# Side-chain replacements in an antibody Fv against a sulfur carrier protein

The target was the molybdopterin synthase sulfur carrier subunit from Eubacteriales.

Target sequence (residues cited without a prefix): MAMVRYHGRLAELTGCREESLEGTNVTRVLDQIKKRHGSEAARLAKRSHIIVDKRSAGAEKGFRTPVGTDSMVEFIPVCGGG

Starting Fv (heavy chain H: and light chain L:, each numbered sequentially): VH: QVQLVQSGAEVKKPGSSVKVSCKASGGSISKFNLSWVRQAPGQGLEWMGWIKPAPGTTNYAQKFQGRVIITADESSNTAYMELNSLKSEDTAVYYCAKLGPFGISGSDDDSIEESFIWGQGTMVTVSS VL: DIVLTQTPLSLPVSLGDQASISCRSSQSLLDSDGNNYLHWYLQKPGQSPKLLIYKASNRASGVPDRFSGSGSGTDFTLKISRVEAEDLGVYFCSQHYSFPPYTFGAGTKLELK

Predicted complex (target, then binder):
Amino acid sequence: MAMVRYHGRLAELTGCREESLEGTNVTRVLDQIKKRHGSEAARLAKRSHIIVDKRSAGAEKGFRTPVGTDSMVEFIPVCGGG
Amino acid sequence: QVQLVQSGAEVKKPGSSVKVSCKASGGSISKFNLSWVRQAPGQGLEWMGWIKPAPGTTNYAQKFQGRVIITADESSNTAYMELNSLKSEDTAVYYCAKLGPFGISGSDDDSIEESFIWGQGTMVTVSS
Amino acid sequence: DIVLTQTPLSLPVSLGDQASISCRSSQSLLDSDGNNYLHWYLQKPGQSPKLLIYKASNRASGVPDRFSGSGSGTDFTLKISRVEAEDLGVYFCSQHYSFPPYTFGAGTKLELK
Repeated sequence: MAMVRYHGRLAELTGCREESLEGTNVTRVLDQIKKRHGSEAARLAKRSHIIVDKRSAGAEKGFRTPVGTDSMVEFIPVCGGG
Repeated sequence: QVQLVQSGAEVKKPGSSVKVSCKASGGSISKFNLSWVRQAPGQGLEWMGWIKPAPGTTNYAQKFQGRVIITADESSNTAYMELNSLKSEDTAVYYCAKLGPFGISGSDDDSIEESFIWGQGTMVTVSS
Repeated sequence: DIVLTQTPLSLPVSLGDQASISCRSSQSLLDSDGNNYLHWYLQKPGQSPKLLIYKASNRASGVPDRFSGSGSGTDFTLKISRVEAEDLGVYFCSQHYSFPPYTFGAGTKLELK
């Protein structure tokens, strides 16, 4: 189980700031978000800046970036200007 | 605009259960998290839990875990809160509420009146 | 759980006075998106709460400009520049930063002297 942290509007959509989810990579974590919180939350999470263990997933393997059992995966929605 | 209308007042004996309904109109309950919040006479507000009707996920405050059951029926556009093993301390007004923006693309652009909506409240009195 | 501490618990005023209500949070409510997830409600007798201020400083629709919210992080203030009779009631702050649970201040009763 990895720790997932939601920021901004995504935390409002999921109804929680943090939770433990299964997933061996970012794609699998996003699948769990969809299963637990529905398509809207999953779409926003997918469009977010995604950080795995303090490193941007975009600078790694993107959605295939590995996620371990002690990993922290953060979702930070882009353009949260408000 | 979404409105939340709750069932009428109830008088209950200790040890019994109550089930309060919250019917939405002007929008689907499947588009947002629906919270239940209670307020004892002369007291503050206490969040009990929420339901995300699609996909049916619930979250309960630790204080109510094991006593509260929150459900939703999308076909009747109605949510329910059931509180079991009632005690006199459960005497309160129970509110259903939308407490923030959820749902489809563009819900951030909805008017704030559509983002924070409270039912009228249901008085539940627990007395012997 | 985040604890919200409101002061004062009772605020007697005369009509036309300025009123100021404080809400202090046990931890920062400032999100990485730059918003403070602190909201203010007014509850009039026999009514459900009504949103006044969201995200610390934004007035809800239809809320007069005599109401203003300010603060960031852990310390927040609601001000009423000139109290009117319709402003009387109980004011609650609430946090939507660290949840579940959503938590509320104990309330401040704005009442006539």

All structures and effects on binding were predicted computationally, not measured.

## Design 1

The variant carrying H:asparagine 59 to tryptophan was predicted to bind less tightly than the starting Fv, which remained the incumbent. Neither could be placed reliably on the target, so no contacts explained the effect of this CDR-H2 replacement.

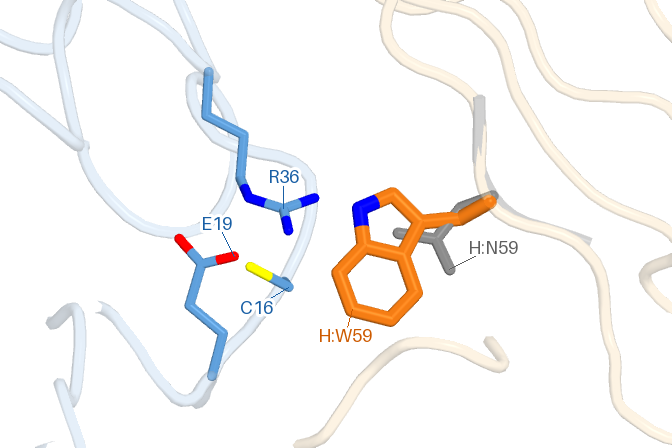
H:asparagine 59 (old side chain, gray) to tryptophan (new, orange), with target Cys16, Glu19 and Arg36 (blue). Only one of the repeated predictions is pictured each time, with dashes for its possible hydrogen bonds; the discussion ignores those that don't recur across predictions.

## Design 2

In the presence of H:serine 105 to asparagine and L:phenylalanine 99 to isoleucine, predicted binding was diminished. These CDR-H3 and CDR-L3 replacements left the binding mode undefined, with no contacts to interpret.

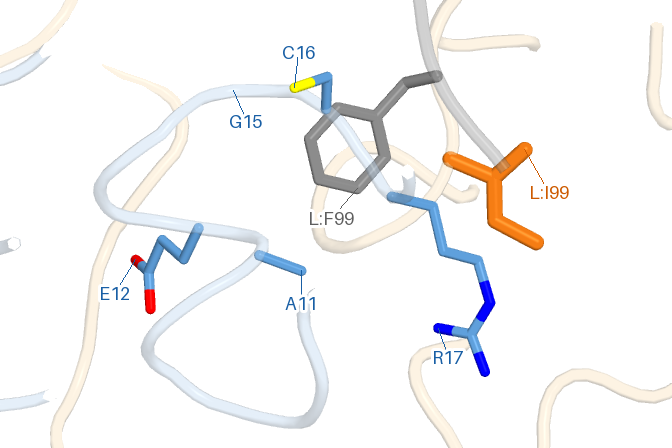
L:phenylalanine 99 to isoleucine, with target Ala11, Glu12, Gly15, Cys16 and Arg17.

## Design 3

The effect of L:tyrosine 37 to arginine was a large predicted improvement in binding, and this design became the incumbent. The Fv now adopted a well-defined pose, in which L:Arg37 of CDR-L1 lay against Gly8 and Glu12 and formed a salt bridge with the latter. This charge pairing, unavailable to tyrosine, probably anchored the complex and outweighed repulsion from nearby Arg17.

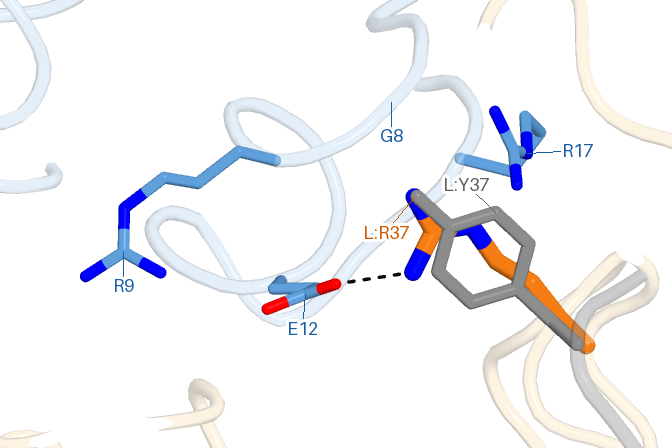
L:tyrosine 37 to arginine, with target Gly8, Arg9, Glu12 and Arg17.

## Design 4

Once H:glycine 106 to glutamine and L:aspartate 31 to glutamine were introduced, predicted affinity was far lower. L:Asp31 had formed a salt bridge with Arg17 and a hydrogen bond to the Gly8 backbone, whereas H:Gly106 had only grazed Arg9. No reliable pose remained, plausibly because neutral glutamine could not pair with Arg17 in the same way, although losing glycine's flexibility may also have mattered.

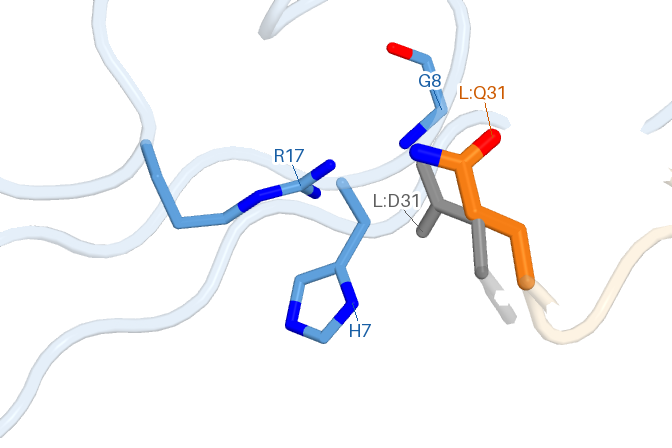
L:aspartate 31 to glutamine, overlaid on the incumbent's pose, with target His7, Gly8 and Arg17.

## Design 5

With L:phenylalanine 99 to histidine, the Fv was predicted to bind far more loosely. L:Phe99 had rested against Ala11, Gly15 and Cys16 while making a main-chain hydrogen bond with the Arg17 backbone. The variant had no dependable pose, suggesting that the smaller, polar ring suited this largely nonpolar patch poorly.

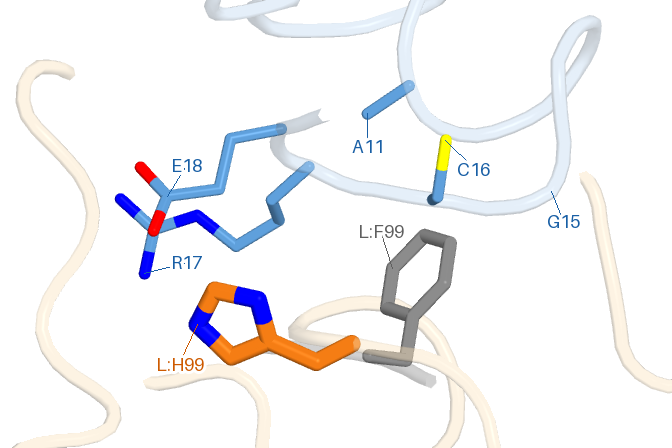
L:phenylalanine 99 to histidine, with target Ala11 and Gly15 through Glu18.

## Design 6

For L:phenylalanine 99 to leucine, computed binding deteriorated sharply relative to the incumbent. Leucine retained the hydrophobic character suited to Ala11, Gly15 and Cys16, yet the pose again became uncertain. Together with design 5, this implied that the patch required phenylalanine's flat shape as well as its low polarity.

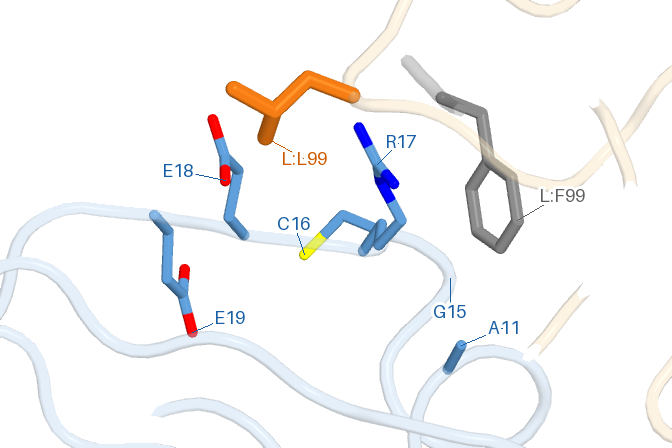
L:phenylalanine 99 to leucine, with target Ala11 and Gly15 through Glu19.

## Design 7

The variant combining H:asparagine 33 to phenylalanine with L:proline 100 to arginine was predicted to bind far less tightly than the incumbent. H:Asn33 had lightly touched Leu13, Thr14 and Gly15, and L:Pro100 had packed against Cys16. Either crowding by the new ring or loss of proline's constraint on CDR-L3 could have explained the absence of a settled pose.

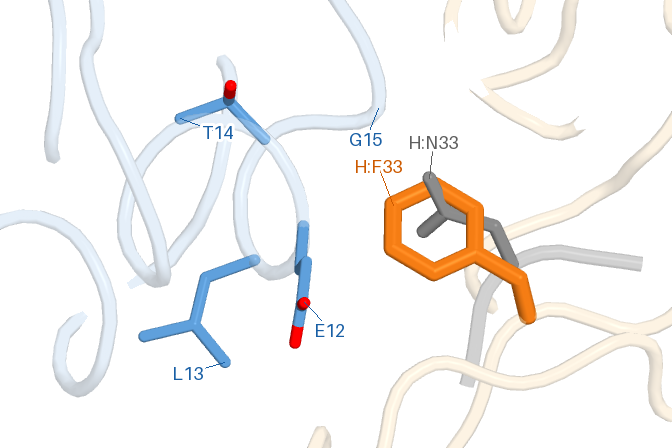
H:asparagine 33 to phenylalanine, with target Glu12 through Gly15.

## Design 8

In the presence of H:phenylalanine 102 to asparagine and L:arginine 37 to glutamate, modelled binding was diminished. H:Phe102 had packed against Glu12 and made backbone hydrogen bonds to Arg9 and Glu12, while L:Arg37 had paired with Glu12. The Fv adopted a different pose, in which neither new residue contacted the target consistently. Charge reversal beside Glu12 probably disfavored the earlier site, although its effect was not isolated.

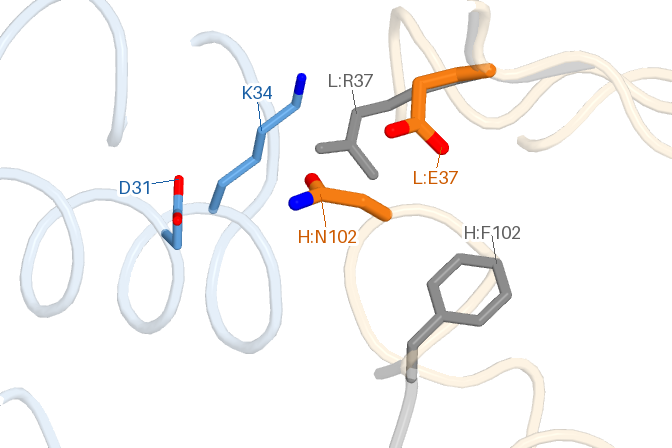
L:arginine 37 to glutamate and H:phenylalanine 102 to asparagine, with the incumbent overlaid on the new pose near target Asp31 and Lys34.

## Design 9

The joint effect of H:serine 105 to histidine and L:tyrosine 97 to glutamate was a large reduction in predicted binding. H:Ser105 had made no persistent contact, but L:Tyr97 had hydrogen-bonded to Arg5 and engaged Arg17 through packing and a backbone hydrogen bond. The variant could not be placed reliably, perhaps because glutamate, despite complementing the arginines' charge, lacked tyrosine's reach and packing surface.

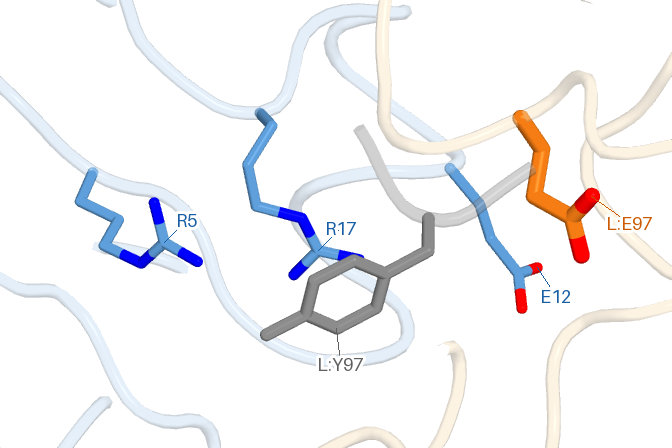
L:tyrosine 97 to glutamate, overlaid on the incumbent's pose, with target Arg5, Glu12 and Arg17.

## Design 10

Once L:aspartate 33 to leucine and L:arginine 37 to glutamine were in the sequence, expected affinity was far lower. L:Asp33 had only brushed Gly8 and Arg9. Removal of the salt bridge between L:Arg37 and Glu12 was therefore the likelier, though unproven, reason that no clear pose survived.

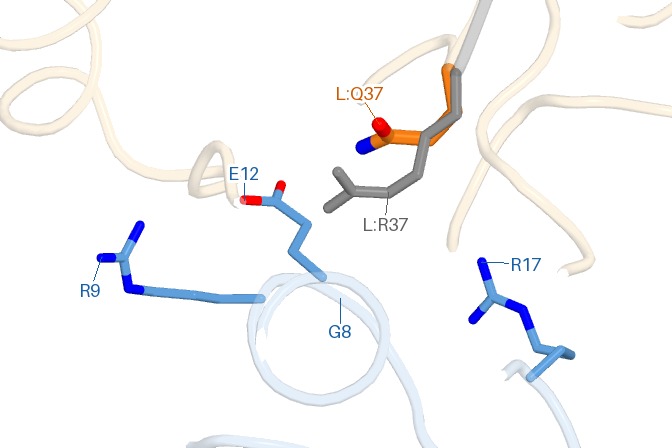
L:arginine 37 to glutamine, overlaid on the incumbent's pose, with target Gly8, Arg9, Glu12 and Arg17.

## Design 11

With H:asparagine 59 to tryptophan and H:aspartate 109 to serine, the Fv was predicted to bind more tightly, and both replacements were carried forward. H:Asn59 had scarcely reached Cys16 and Arg36, whereas the broad indole of H:Trp59 packed against Cys16 and Glu19. Neither H:Asp109 nor H:Ser109 made sustained contact, although removing the charge could have helped indirectly. The same tryptophan had been unfavorable in design 1, so any benefit may have depended on an established pose.

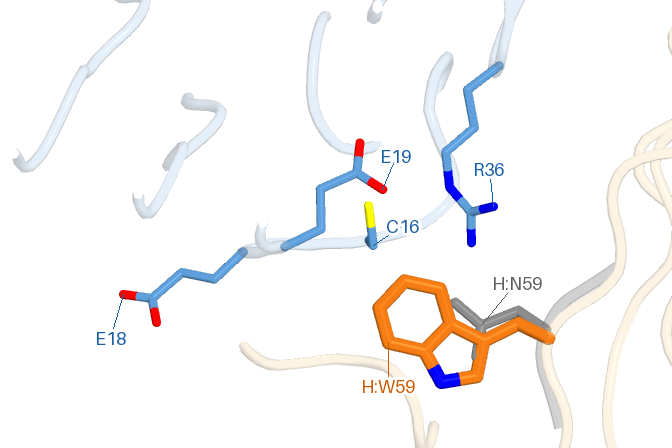
H:asparagine 59 to tryptophan, with target Cys16, Glu18, Glu19 and Arg36.

## Design 12

For L:phenylalanine 99 to tryptophan with L:tyrosine 102 to phenylalanine, predicted binding deteriorated greatly. The pose became undefined, possibly because tryptophan was too bulky for the patch at Ala11, Gly15 and Cys16. L:Tyr102 had only skimmed Gly15, but a role for its hydroxyl could not be excluded.

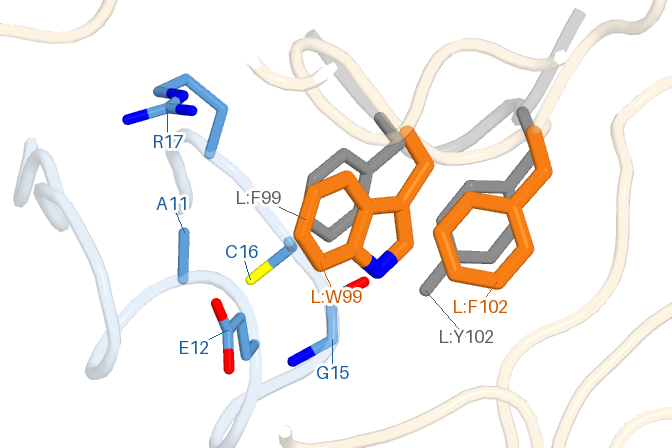
L:phenylalanine 99 to tryptophan and L:tyrosine 102 to phenylalanine, with target Ala11, Glu12, Gly15, Cys16 and Arg17.

## Design 13

The variant bearing H:asparagine 33 to serine and H:serine 105 to histidine was predicted to bind less tightly than the incumbent. The marginal contacts of H:Asn33 with Thr14 and Gly15, and of H:Ser105 with Arg9 and Glu40, disappeared. H:Lys52 also lost its hydrogen bond to the Thr14 backbone, suggesting that peripheral replacements had disturbed a neighboring interaction.

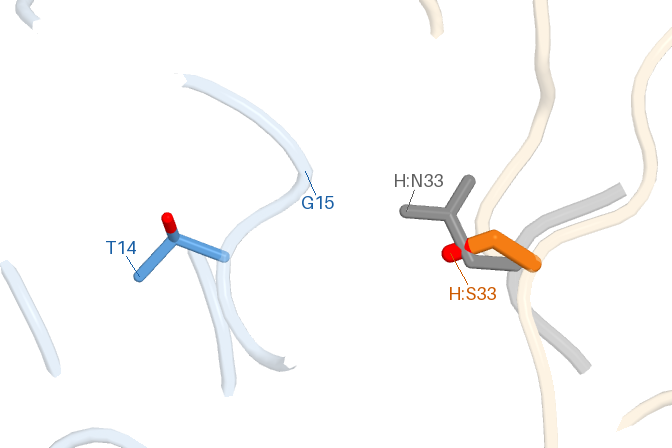
H:asparagine 33 to serine, with target Thr14 and Gly15.

## Design 14

In the presence of H:proline 55 to leucine and H:serine 105 to isoleucine, predicted binding was enhanced, giving a new incumbent. H:Pro55 had packed against Arg36, whereas H:Leu55 met His37. H:Ile105 lay against Arg9 and Leu13, where serine had only grazed Arg9 and Glu40. Added nonpolar contact with the target's helices probably outweighed the loss of H:Lys52 packing against Thr14, although neither replacement could be credited alone.

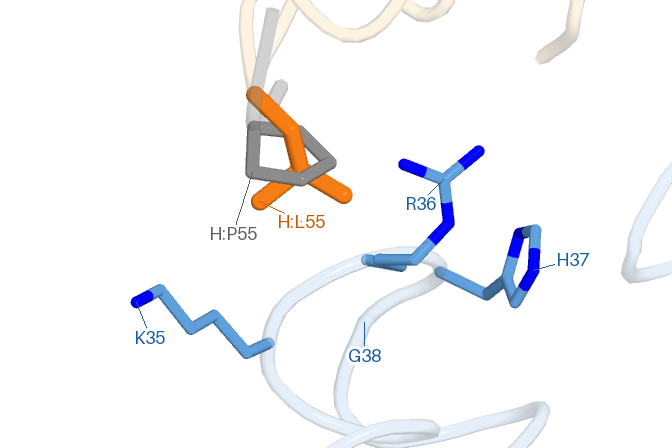
H:proline 55 to leucine, with target Lys35 through Gly38.

## Design 15

The effect of H:phenylalanine 102 to arginine together with L:tyrosine 97 to methionine was a large drop in computed binding. The aromatic rings at positions contacting Glu12 and Arg17 were removed, and no reliable pose emerged. Methionine lacked a hydroxyl for Arg5, and the new arginine may have been repelled by Arg9.

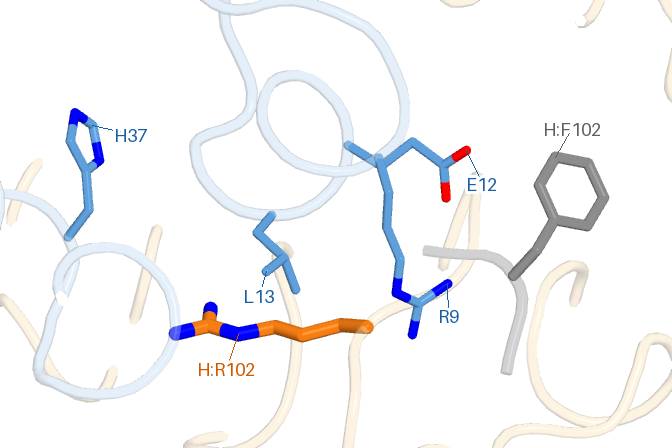
H:phenylalanine 102 to arginine, overlaid on the incumbent's pose, with target Arg9, Glu12, Leu13 and His37.

## Design 16

Once H:lysine 52 to leucine was introduced, predicted affinity was far lower. H:Lys52 of CDR-H2 had lain against His37 and hydrogen-bonded to the backbone of Leu13 and Thr14. These residues closed a helix, where exposed carbonyls generally favor a positively charged donor. Leucine could offer no such bonds, which probably explained the loss of a defined pose.

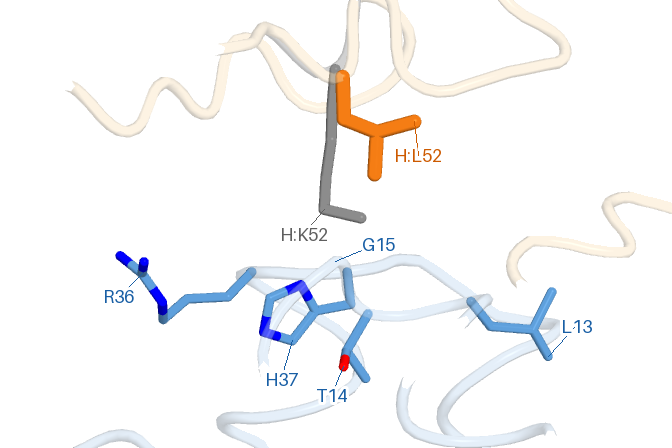
H:lysine 52 to leucine, overlaid on the incumbent's pose, with target Leu13, Thr14, Gly15, Arg36 and His37.

## Design 17

With H:glycine 106 to alanine and L:tyrosine 97 to phenylalanine, the Fv was predicted to bind far more loosely. L:Phe97 kept the Arg17 contacts but lost the hydrogen bond to Arg5. H:Ala106, like glycine, made no steady contact, yet CDR-H3 interactions shifted: H:Pro101 and H:Ile105 no longer packed against Leu13, and H:Phe102 lost its backbone hydrogen bond to Glu12. New packing of H:Lys52 against Thr14 and H:Phe102 against Leu13 evidently did not compensate. The missing hydroxyl, the altered loop or both may have been responsible.

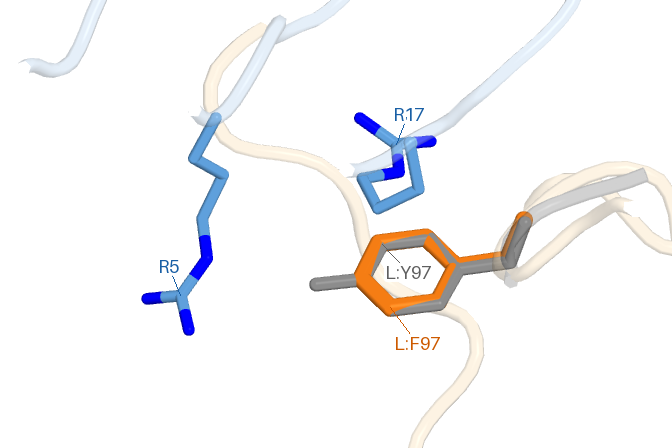
L:tyrosine 97 to phenylalanine, with target Arg5 and Arg17.

## Final design and interface preferences

Design 14 was the best overall, carrying L:Arg37, H:Leu55, H:Trp59, H:Ile105 and H:Ser109. Its interface was modelled with confidence, and its predicted binding far exceeded that of the starting Fv.

Final sequence: VH: QVQLVQSGAEVKKPGSSVKVSCKASGGSISKFNLSWVRQAPGQGLEWMGWIKPALGTTWYAQKFQGRVIITADESSNTAYMELNSLKSEDTAVYYCAKLGPFGIIGSDSDSIEESFIWGQGTMVTVSS VL: DIVLTQTPLSLPVSLGDQASISCRSSQSLLDSDGNNRLHWYLQKPGQSPKLLIYKASNRASGVPDRFSGSGSGTDFTLKISRVEAEDLGVYFCSQHYSFPPYTFGAGTKLELK

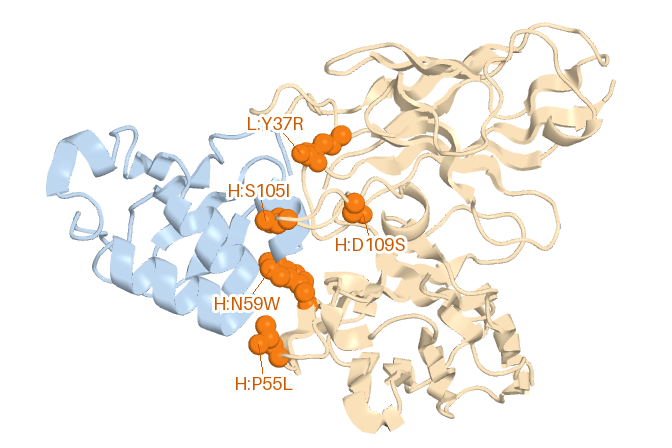
The final complex, with the target in pale blue, the Fv in pale orange and side chains differing from the start as orange spheres.

In the light chain, the predictions favored complementary charges, with L:Arg37 against Glu12 and probably L:Asp31 against Arg17. They also favored the flat, nonpolar ring of L:Phe99 over Ala11, Gly15 and Cys16 and, on evidence from paired replacements, the hydroxyl-bearing ring of L:Tyr97 at Arg5 and Arg17.

In the heavy chain, they favored a hydrogen-bond donor, H:Lys52, at the helix end, with further packing from H:Trp59, H:Leu55, H:Phe102 and H:Ile105. H:Trp50 and H:Thr57 bonded to the target backbone and L:Ser32 to His7, but these were never varied.

The predictions argued against neutralizing or reversing the salt-bridging charges, making H:Lys52 nonpolar, or exchanging the aromatic residues at L:Tyr97 and L:Phe99, even conservatively. Replacing H:Gly106 or L:Pro100, which may have shaped their loops, was also disfavored, although each was tested only alongside another change.